# Mutating an antibody Fv against a DUF3575 domain-containing protein

The target is a DUF3575 domain-containing protein from Marinimicrobia bacterium.

Target sequence: MKRMIFIMALSLPVAQGQLIKLLPSWTTYSSKGLFDHRGGFSFYSVSKVRSLSEKRQLHLSAGSSLFIHSVTAGMRNDFDSPLSFFNRSYAVTSLALWALPTQTSESMNLRPVASVSLGLEKDLSEKTSLHMGLLIGGSVSGKGSGVDIYPVPTLSYVKRW

Starting Fv, numbered sequentially along each chain: VH: QVQLVQSGSEVKKPGASVTVSCKASGYTKDRDKMHWVRQAPGQGLEWIGWIFLNPGGQNYGQKFEDRVSMTRETSISTAYMELRSLRSDDTAVYYCLTYREYADGMNDYWGQGTLVTVSS VL: DIQMTQSPSTLSASVGDRVTITCRASQTIGNKLAWYQQKPGKAPNILIYKASIVNNGVPARFSGGGSGTEFTLTISGLQPDDFATYYCQQDKGRKLTFGQGTKVEIK

Here is the predicted structure of the unmutated complex.
Amino acid sequence: MKRMIFIMALSLPVAQGQLIKLLPSWTTYSSKGLFDHRGGFSFYSVSKVRSLSEKRQLHLSAGSSLFIHSVTAGMRNDFDSPLSFFNRSYAVTSLALWALPTQTSESMNLRPVASVSLGLEKDLSEKTSLHMGLLIGGSVSGKGSGVDIYPVPTLSYVKRW
Amino acid sequence: QVQLVQSGSEVKKPGASVTVSCKASGYTKDRDKMHWVRQAPGQGLEWIGWIFLNPGGQNYGQKFEDRVSMTRETSISTAYMELRSLRSDDTAVYYCLTYREYADGMNDYWGQGTLVTVSS
Amino acid sequence: DIQMTQSPSTLSASVGDRVTITCRASQTIGNKLAWYQQKPGKAPNILIYKASIVNNGVPARFSGGGSGTEFTLTISGLQPDDFATYYCQQDKGRKLTFGQGTKVEIK
């Protein structure tokens, strides 16, 4: 248990460090909470974001939940909010690579997951916001039949750095 | 806190150009617009246009499309507004403005204003 | 472009009066309207946004109403600090427009 947690902690900081170094001109965000909106199925993530227009962004993220580390690439589109309390709504499409450690070796089980997220954003301050919504991910089953589906709620506190 | 600091007052002759700068200290959120608004002495507020500081892109009021250019220097968080072919009725205080709704209300941030005087 | 027309242009009133300023849009803007106050020699500041939401720190005597094309700003129980110029501003389009302003003067 402690060695597996230690290995996961080491691989995540390395991935996040490489992401920061490779994209110095992109804007850095962190998120934490229940699954974030970016498609990695992460409780905690660091993201690099490039705005393509007023309404469209690209992101690359590295994050984790308990035992899953992920690297995610995605695109976000913004729309008007249907509810007055929220500043905007969004749709995110993404492709994540899940890494799951194994007990019998130090290798990782890698699983590609495509996802769509829909949600609402409330700006809390100049640098912080709240995101809430729904995320549905899917990956191809290894047995050649069907697709595994992963629906989750999203709720996260997001900070710009 | 976001603070907007503008360049100093200018006196210009008709036909010249002026460039007013607006430096944003403190971070603004990505995709926030920087607006330019002017006010002639004794007159109301007139919108000139907006520019995104990040990623870029602008939109001008129809009255100004032929004479205004807005640019930015993202590395120093500075927006620029150039007004060309100045006329005496361009004499005004020029403001930069950004605003955004947050959980506890709407924050509007105005520059201190830059007086541009156009005279013979 | 969406044109914003304010009325009246000037309004004379006494301390304690109830005053109402009207703003009309040339096409529907839903609730995408803000009210600004400007005192002489100062930049404007926002009082009301989304037509009716009173901003933080704004006294309760200010209220906003209306939707679509017709909007009002009401000051109940006018105070000495309220003698200023008021502007409506639409934010529905990709371009902003301001009303021409209403100067509230002491009678």

All structures and binding effects here are predictions from computer-modelled interfaces, not measurements.

## Heavy-chain Tyr27 to Lys and Arg31 to Met

The first mutant changes two residues in CDR-H1. Heavy-chain Tyr27 has no steady contact with the target. Arg31 packs against target Glu54 and Gln57 and forms a salt bridge with Asp78, while lying near the like charges of Arg76 and Arg88.

This mutant scores far below the starting design, which remains the running best. The model cannot place it on the target with confidence. Methionine gives up the salt bridge and arginine's hydrogen bonding, while lysine removes an aromatic ring that may support the loop. Either mutation could be responsible.

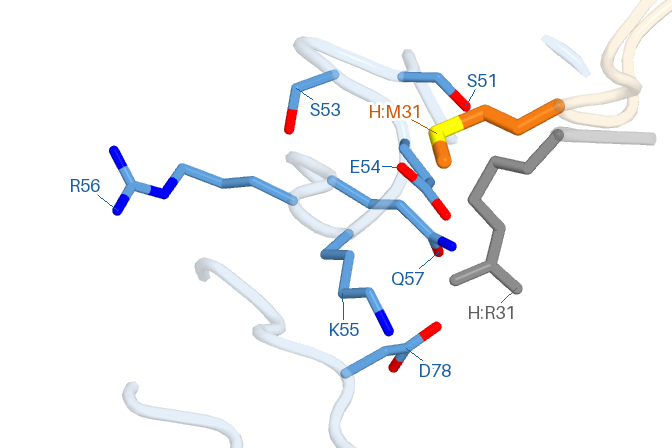
Heavy-chain Arg31 to Met near target Glu54, Gln57 and Asp78, with the old side chain in gray, the new one in orange and target residues in blue. Here and below, any dashes link polar atoms that lie close in one sampled model; the discussion ignores those that don't recur across predictions.

## Heavy-chain Lys29 to Glu and Arg31 to Gln

Heavy-chain Lys29 forms a salt bridge with target Asp123. Here its charge is reversed, and Arg31, the partner of target Asp78, becomes a neutral amide.

The calculation rates the pair about level with the running best, and neither mutation is kept. Glu29 finds no lasting partner, but Gln31 hydrogen-bonds to target Tyr29. Among other shifts, heavy-chain Thr28 gains packing against target Arg160, and Trp50 against target Glu54. New contacts and less repulsion from the target's arginines may offset the lost salt bridges, so neither bridge appears indispensable.

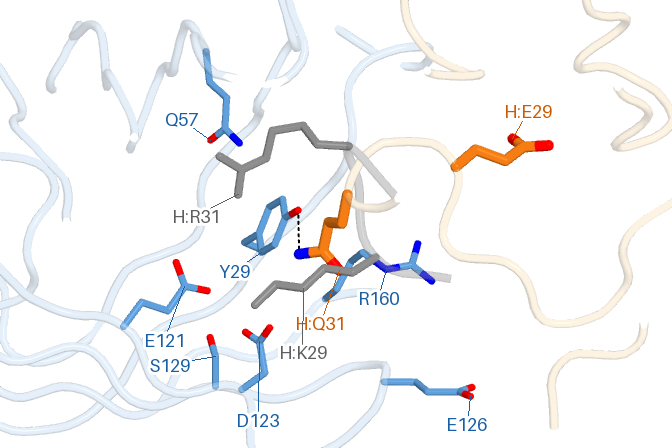
Heavy-chain Lys29 to Glu and Arg31 to Gln, with target Tyr29, Gln57, Asp123 and Arg160.

## Heavy-chain Tyr102 to Asp

In CDR-H3, Tyr102 lies along the target stretch of Asp123, Leu124, Ser125 and Glu126.

Aspartate is strongly disfavored by the calculation, and no reliable bound arrangement emerges. It probably costs packing surface while bringing a negative charge close to the target's Asp123 and Glu126.

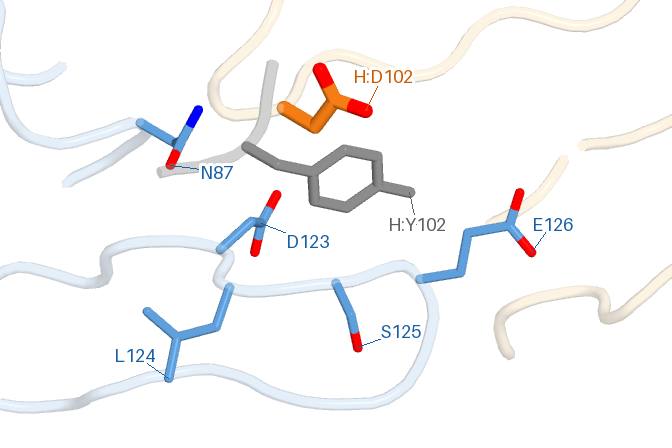
Heavy-chain Tyr102 to Asp beside target Asp123 through Glu126.

## Heavy-chain Pro55 to Leu

Pro55, in CDR-H2, rests against target Ser51, Leu52 and Ser53.

Leucine makes no real difference to the score, so the starting design stays in place. The new side chain packs against both serines but not Leu52, and heavy-chain Asp30 trades its hydrogen bond to target Tyr29 for one to Ser51. Another nonpolar side chain can apparently cover this patch without proline's rigid ring.

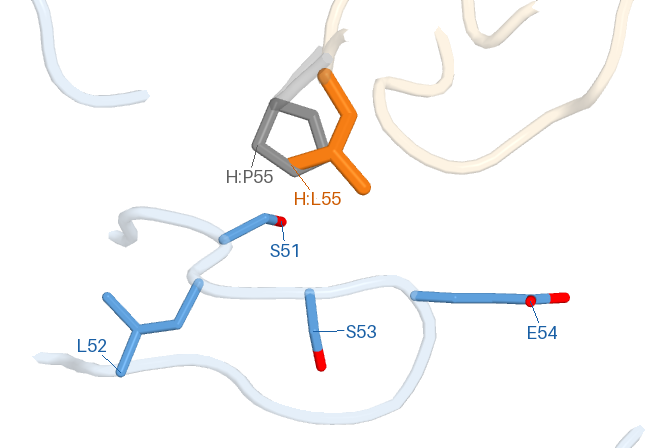
Heavy-chain Pro55 to Leu with target Ser51, Leu52 and Ser53.

## Heavy-chain Glu101 to Gln

Glu101 of CDR-H3 forms a salt bridge with target Lys122, and its backbone hydrogen-bonds to target Asn87.

The mutant falls far below the running best, and its position on the target is uncertain. Glutamine has nearly the size and shape of glutamate, which makes this an informative comparison: the negative charge is the likeliest thing that the interface needs here.

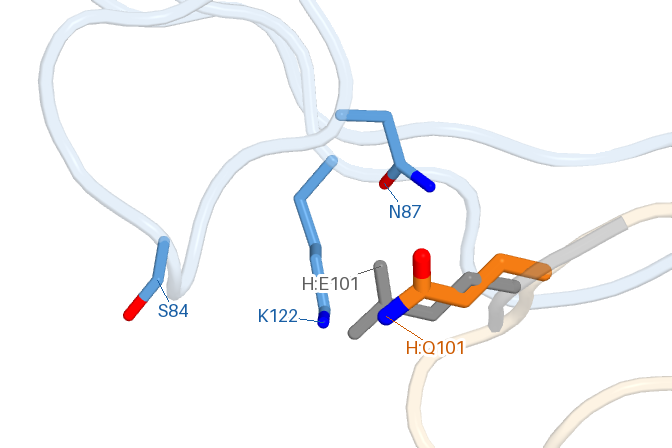
Heavy-chain Glu101 to Gln near target Asn87 and Lys122.

## Heavy-chain Asp30 to Tyr

Asp30, in CDR-H1, hydrogen-bonds to target Thr27 and Tyr29 and also packs against Thr27.

The calculation disfavors tyrosine and gives no dependable pose for it. A short carboxylate can accept hydrogen bonds close to its own backbone, a geometry that a bulky ring probably cannot reproduce.

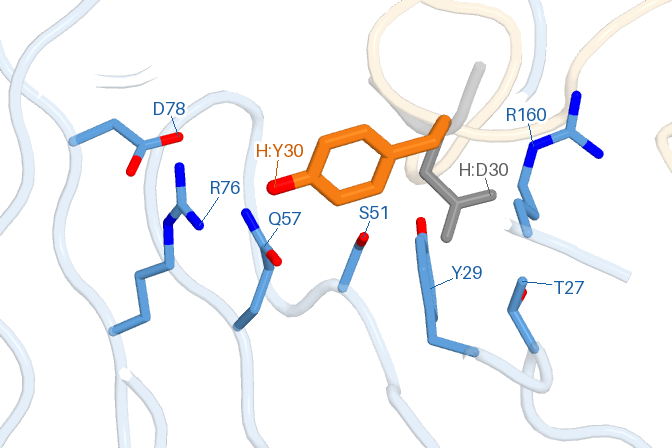
Heavy-chain Asp30 to Tyr near target Thr27, Tyr29, Ser51 and Gln57.

## Light-chain Lys50 to His

From CDR-L2, Lys50 donates a hydrogen bond to the backbone of target Ser84.

With histidine, the design scores below the running best and cannot be docked with confidence. Histidine is shorter, less flexible and mostly uncharged, so it may be unable to reach the backbone as lysine does.

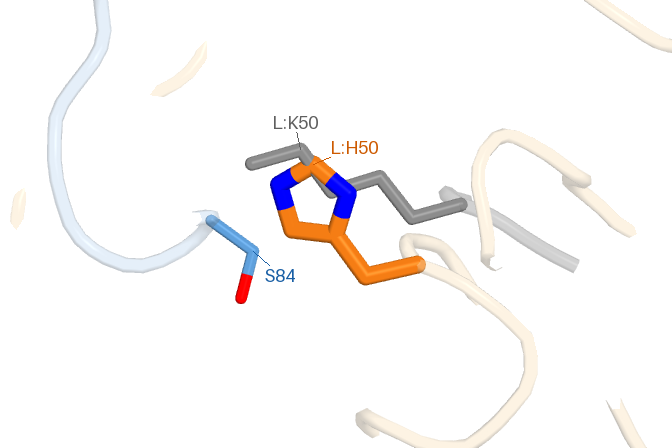
Light-chain Lys50 to His beside target Ser84.

## Heavy-chain Pro55 to Ala

This mutant returns to the proline that covers target Ser51, Leu52 and Ser53, replacing it with a single methyl side chain.

Alanine comes out below the running best, with no well-defined complex. Since leucine is tolerated, losing the proline ring is unlikely to be the whole explanation. Alanine more plausibly offers too little surface to pack against the strand.

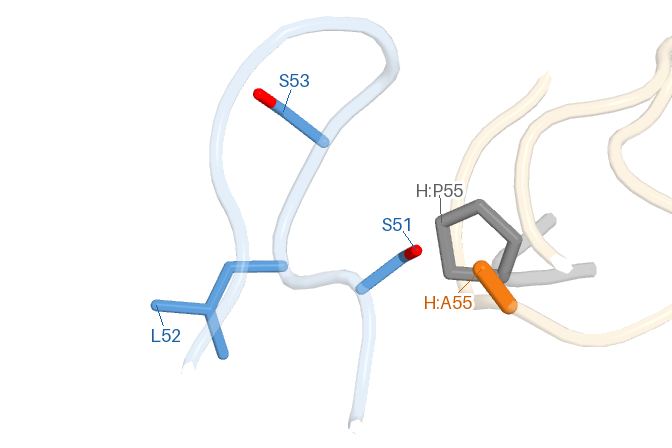
Heavy-chain Pro55 to Ala against target Ser51 through Ser53.

## Heavy-chain Lys29 to Tyr

Lys29, the salt-bridge partner of target Asp123, is now mutated on its own to an aromatic residue.

Tyrosine is favored by the calculation, and this mutant becomes the running best. Heavy-chain Tyr29 packs against target Arg160 in place of the old pairing. Aromatic rings sit well against arginine's flat, charged end, and the mutation also removes a positive charge from that neighborhood. Together these effects may outweigh the salt bridge.

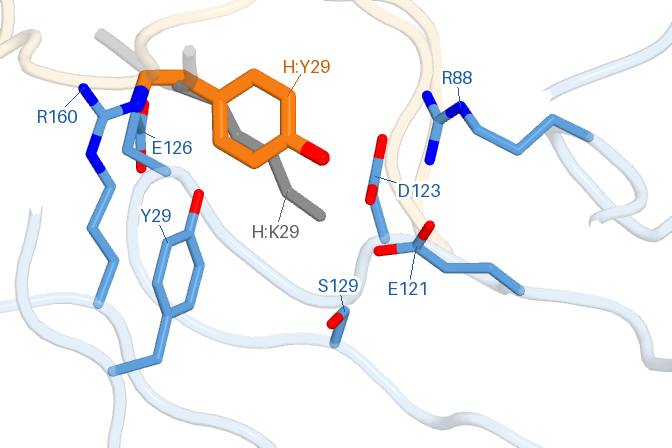
Heavy-chain Lys29 to Tyr near target Asp123 and Arg160.

## Heavy-chain Asp30 to Gln and Tyr102 to Met

With heavy-chain Tyr29 carried forward, two contact residues change together. Asp30 hydrogen-bonds to target Thr27 and Tyr29, and Tyr102 packs along target Asp123 through Glu126.

The double mutant scores far below the running best, and the model finds no convincing placement. Glutamine lengthens the side chain at position 30 and removes its charge, while methionine replaces a rigid ring with a flexible chain. The earlier result at position 30 makes the loss of aspartate a suspect, but the two effects cannot be separated.

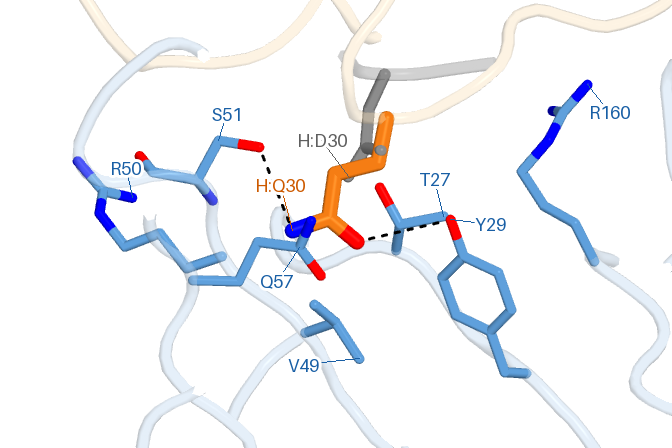
Heavy-chain Asp30 to Gln with target Thr27, Tyr29, Ser51 and Gln57.

## Heavy-chain Tyr99 to Leu

Tyr99 sits near the start of CDR-H3 and makes no consistent contact with the target.

The calculation places leucine below the running best. Leu99 also stays clear of the target. Elsewhere, heavy-chain Asp30 loses its hydrogen bond to target Thr27, while heavy-chain Lys33 and Trp50 and light-chain Arg94 gain contacts with target Glu54. These shifts do not clearly explain the result, though the tyrosine may help shape the loop.

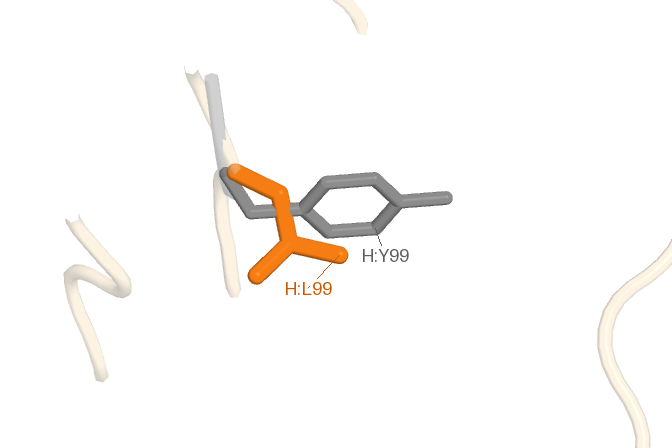
Heavy-chain Tyr99 to Leu, with no target residue near enough to draw.

## Heavy-chain Tyr102 to Leu

The tyrosine lying along target Asp123 through Glu126 is exchanged for a branched, nonpolar side chain.

This mutant scores above the running best and replaces it, so Leu102 joins heavy-chain Tyr29. Leucine packs against only Ser125 and Glu126 on the target, and heavy-chain Arg100 now lies near the like charge of target Arg160. The contacts alone do not account for the gain. A compact hydrophobic group may simply fit more easily, and a ring is evidently not required.

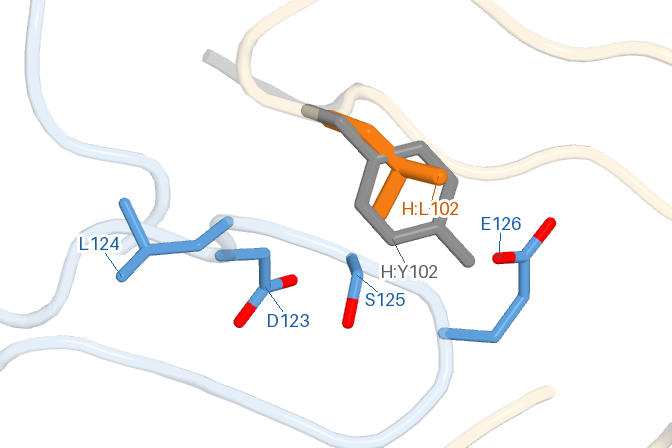
Heavy-chain Tyr102 to Leu alongside target Asp123, Leu124, Ser125 and Glu126.

## Light-chain Lys32 to Tyr

In the running best, Lys32 of CDR-L1 forms a salt bridge with target Asp80.

Tyrosine is disfavored here, and the lysine stays. The ring only grazes Asp80, so a charge pair seems to be lost with little in return. The same exchange at heavy-chain position 29 gives the ring an arginine to lie against, and no such partner appears here.

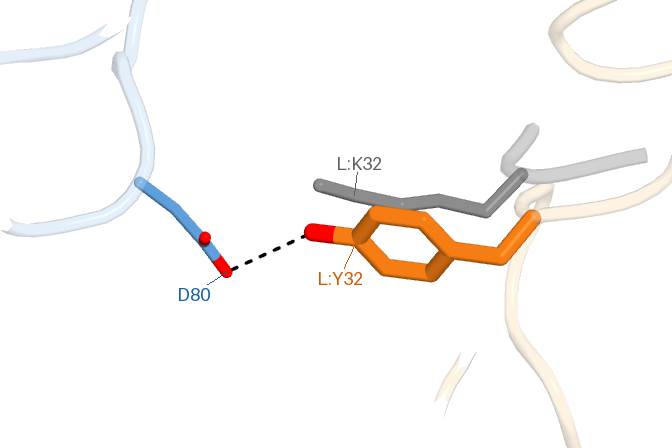
Light-chain Lys32 to Tyr next to target Asp80.

## Heavy-chain Glu101 to Ser and Leu102 to Asn

Two neighbors in CDR-H3 become small polar residues. In the running best, the backbone of Glu101 hydrogen-bonds to target Asn87, and Leu102 packs against target Ser125 and Glu126.

The score drops far below that of the running best, and the binding geometry is left unresolved. Neither mutation is tested alone, but the outcome agrees with the earlier signs that position 101 prefers a negative charge and position 102 a hydrophobic surface.

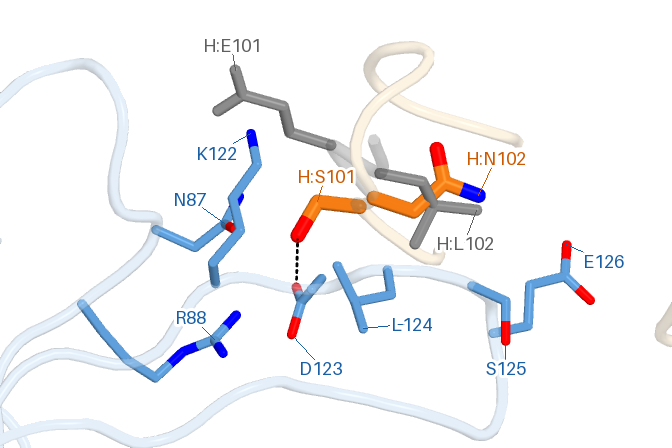
Heavy-chain Glu101 to Ser and Leu102 to Asn near target Asn87 and Lys122 through Glu126.

## Heavy-chain Phe52 to Leu and Ala103 to Ile

Phe52, in CDR-H2, packs against target Ser51, Ser53 and Glu54. Ala103, in CDR-H3, touches target Leu124 and makes backbone-to-backbone hydrogen bonds with Asp123 and Leu124.

The calculation favors this pair, and both mutations enter the running best. Ile103 keeps the backbone bond to Asp123 and packs against target Phe85, Lys122 and Leu124. Leu52 touches only Glu54, while heavy-chain Arg31 gains packing against target Ser51 and Glu54. Arg31 also loses a salt bridge to target Glu121, and both it and Arg100 leave the vicinity of target Arg88. Fuller hydrophobic packing and less repulsion are plausible reasons for the gain, but neither mutation can be credited alone.

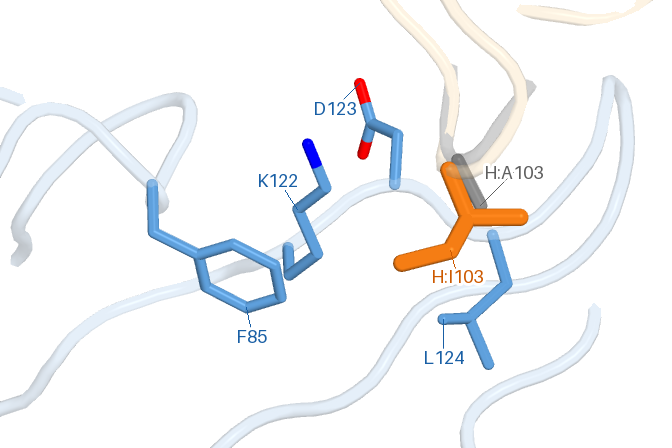
Heavy-chain Ala103 to Ile with target Phe85, Lys122, Asp123 and Leu124.

## The final design

The best design overall carries four heavy-chain mutations: Lys29 to Tyr, Phe52 to Leu, Tyr102 to Leu and Ala103 to Ile. It scores far above the starting design, and its interface is predicted with confidence.

Final sequences: VH: QVQLVQSGSEVKKPGASVTVSCKASGYTYDRDKMHWVRQAPGQGLEWIGWILLNPGGQNYGQKFEDRVSMTRETSISTAYMELRSLRSDDTAVYYCLTYRELIDGMNDYWGQGTLVTVSS VL: DIQMTQSPSTLSASVGDRVTITCRASQTIGNKLAWYQQKPGKAPNILIYKASIVNNGVPARFSGGGSGTEFTLTISGLQPDDFATYYCQQDKGRKLTFGQGTKVEIK

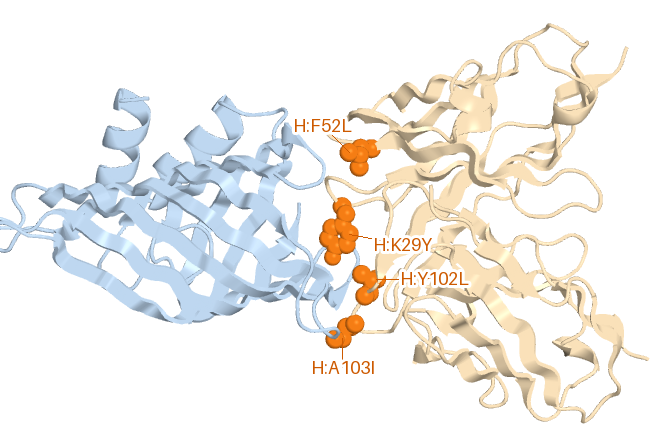
The whole final complex, with the target in pale blue, the binder in pale orange and the mutated side chains as orange spheres.

## What this target wants from a binder

The predictions favor a CDR-H3 that lies along target Lys122 through Glu126. Heavy-chain position 101 does best with glutamate, which pairs with Lys122 in the final model. Leucine is preferred at 102, and isoleucine at 103, tested only together with Leu52, reaches target Phe85 and Leu124. Heavy-chain Val2, Thr28, Arg100 and Tyr109 gather around target Glu126.

In the other heavy-chain loops, the calculation prefers aspartate at 30, whose final hydrogen bonds go to target Ser51 and Gln57, and a nonpolar residue as substantial as proline or leucine at 55. Arg31 and Lys33 pair with target Asp78 and Glu54, although position 31 seems able to take glutamine. Tyrosine is favored at 29, even though its contact with target Arg160 does not persist in the final model. On the light chain, lysines at 32 and 50 suit target Asp80 and the Ser84 backbone.

The predictions argue against neutralizing heavy-chain Glu101, placing an acid at 102, putting a bulky ring at 30, shrinking 55 to alanine or replacing either light-chain lysine with a ring. They also favor keeping heavy-chain Tyr99, which seems to matter without steadily touching the target.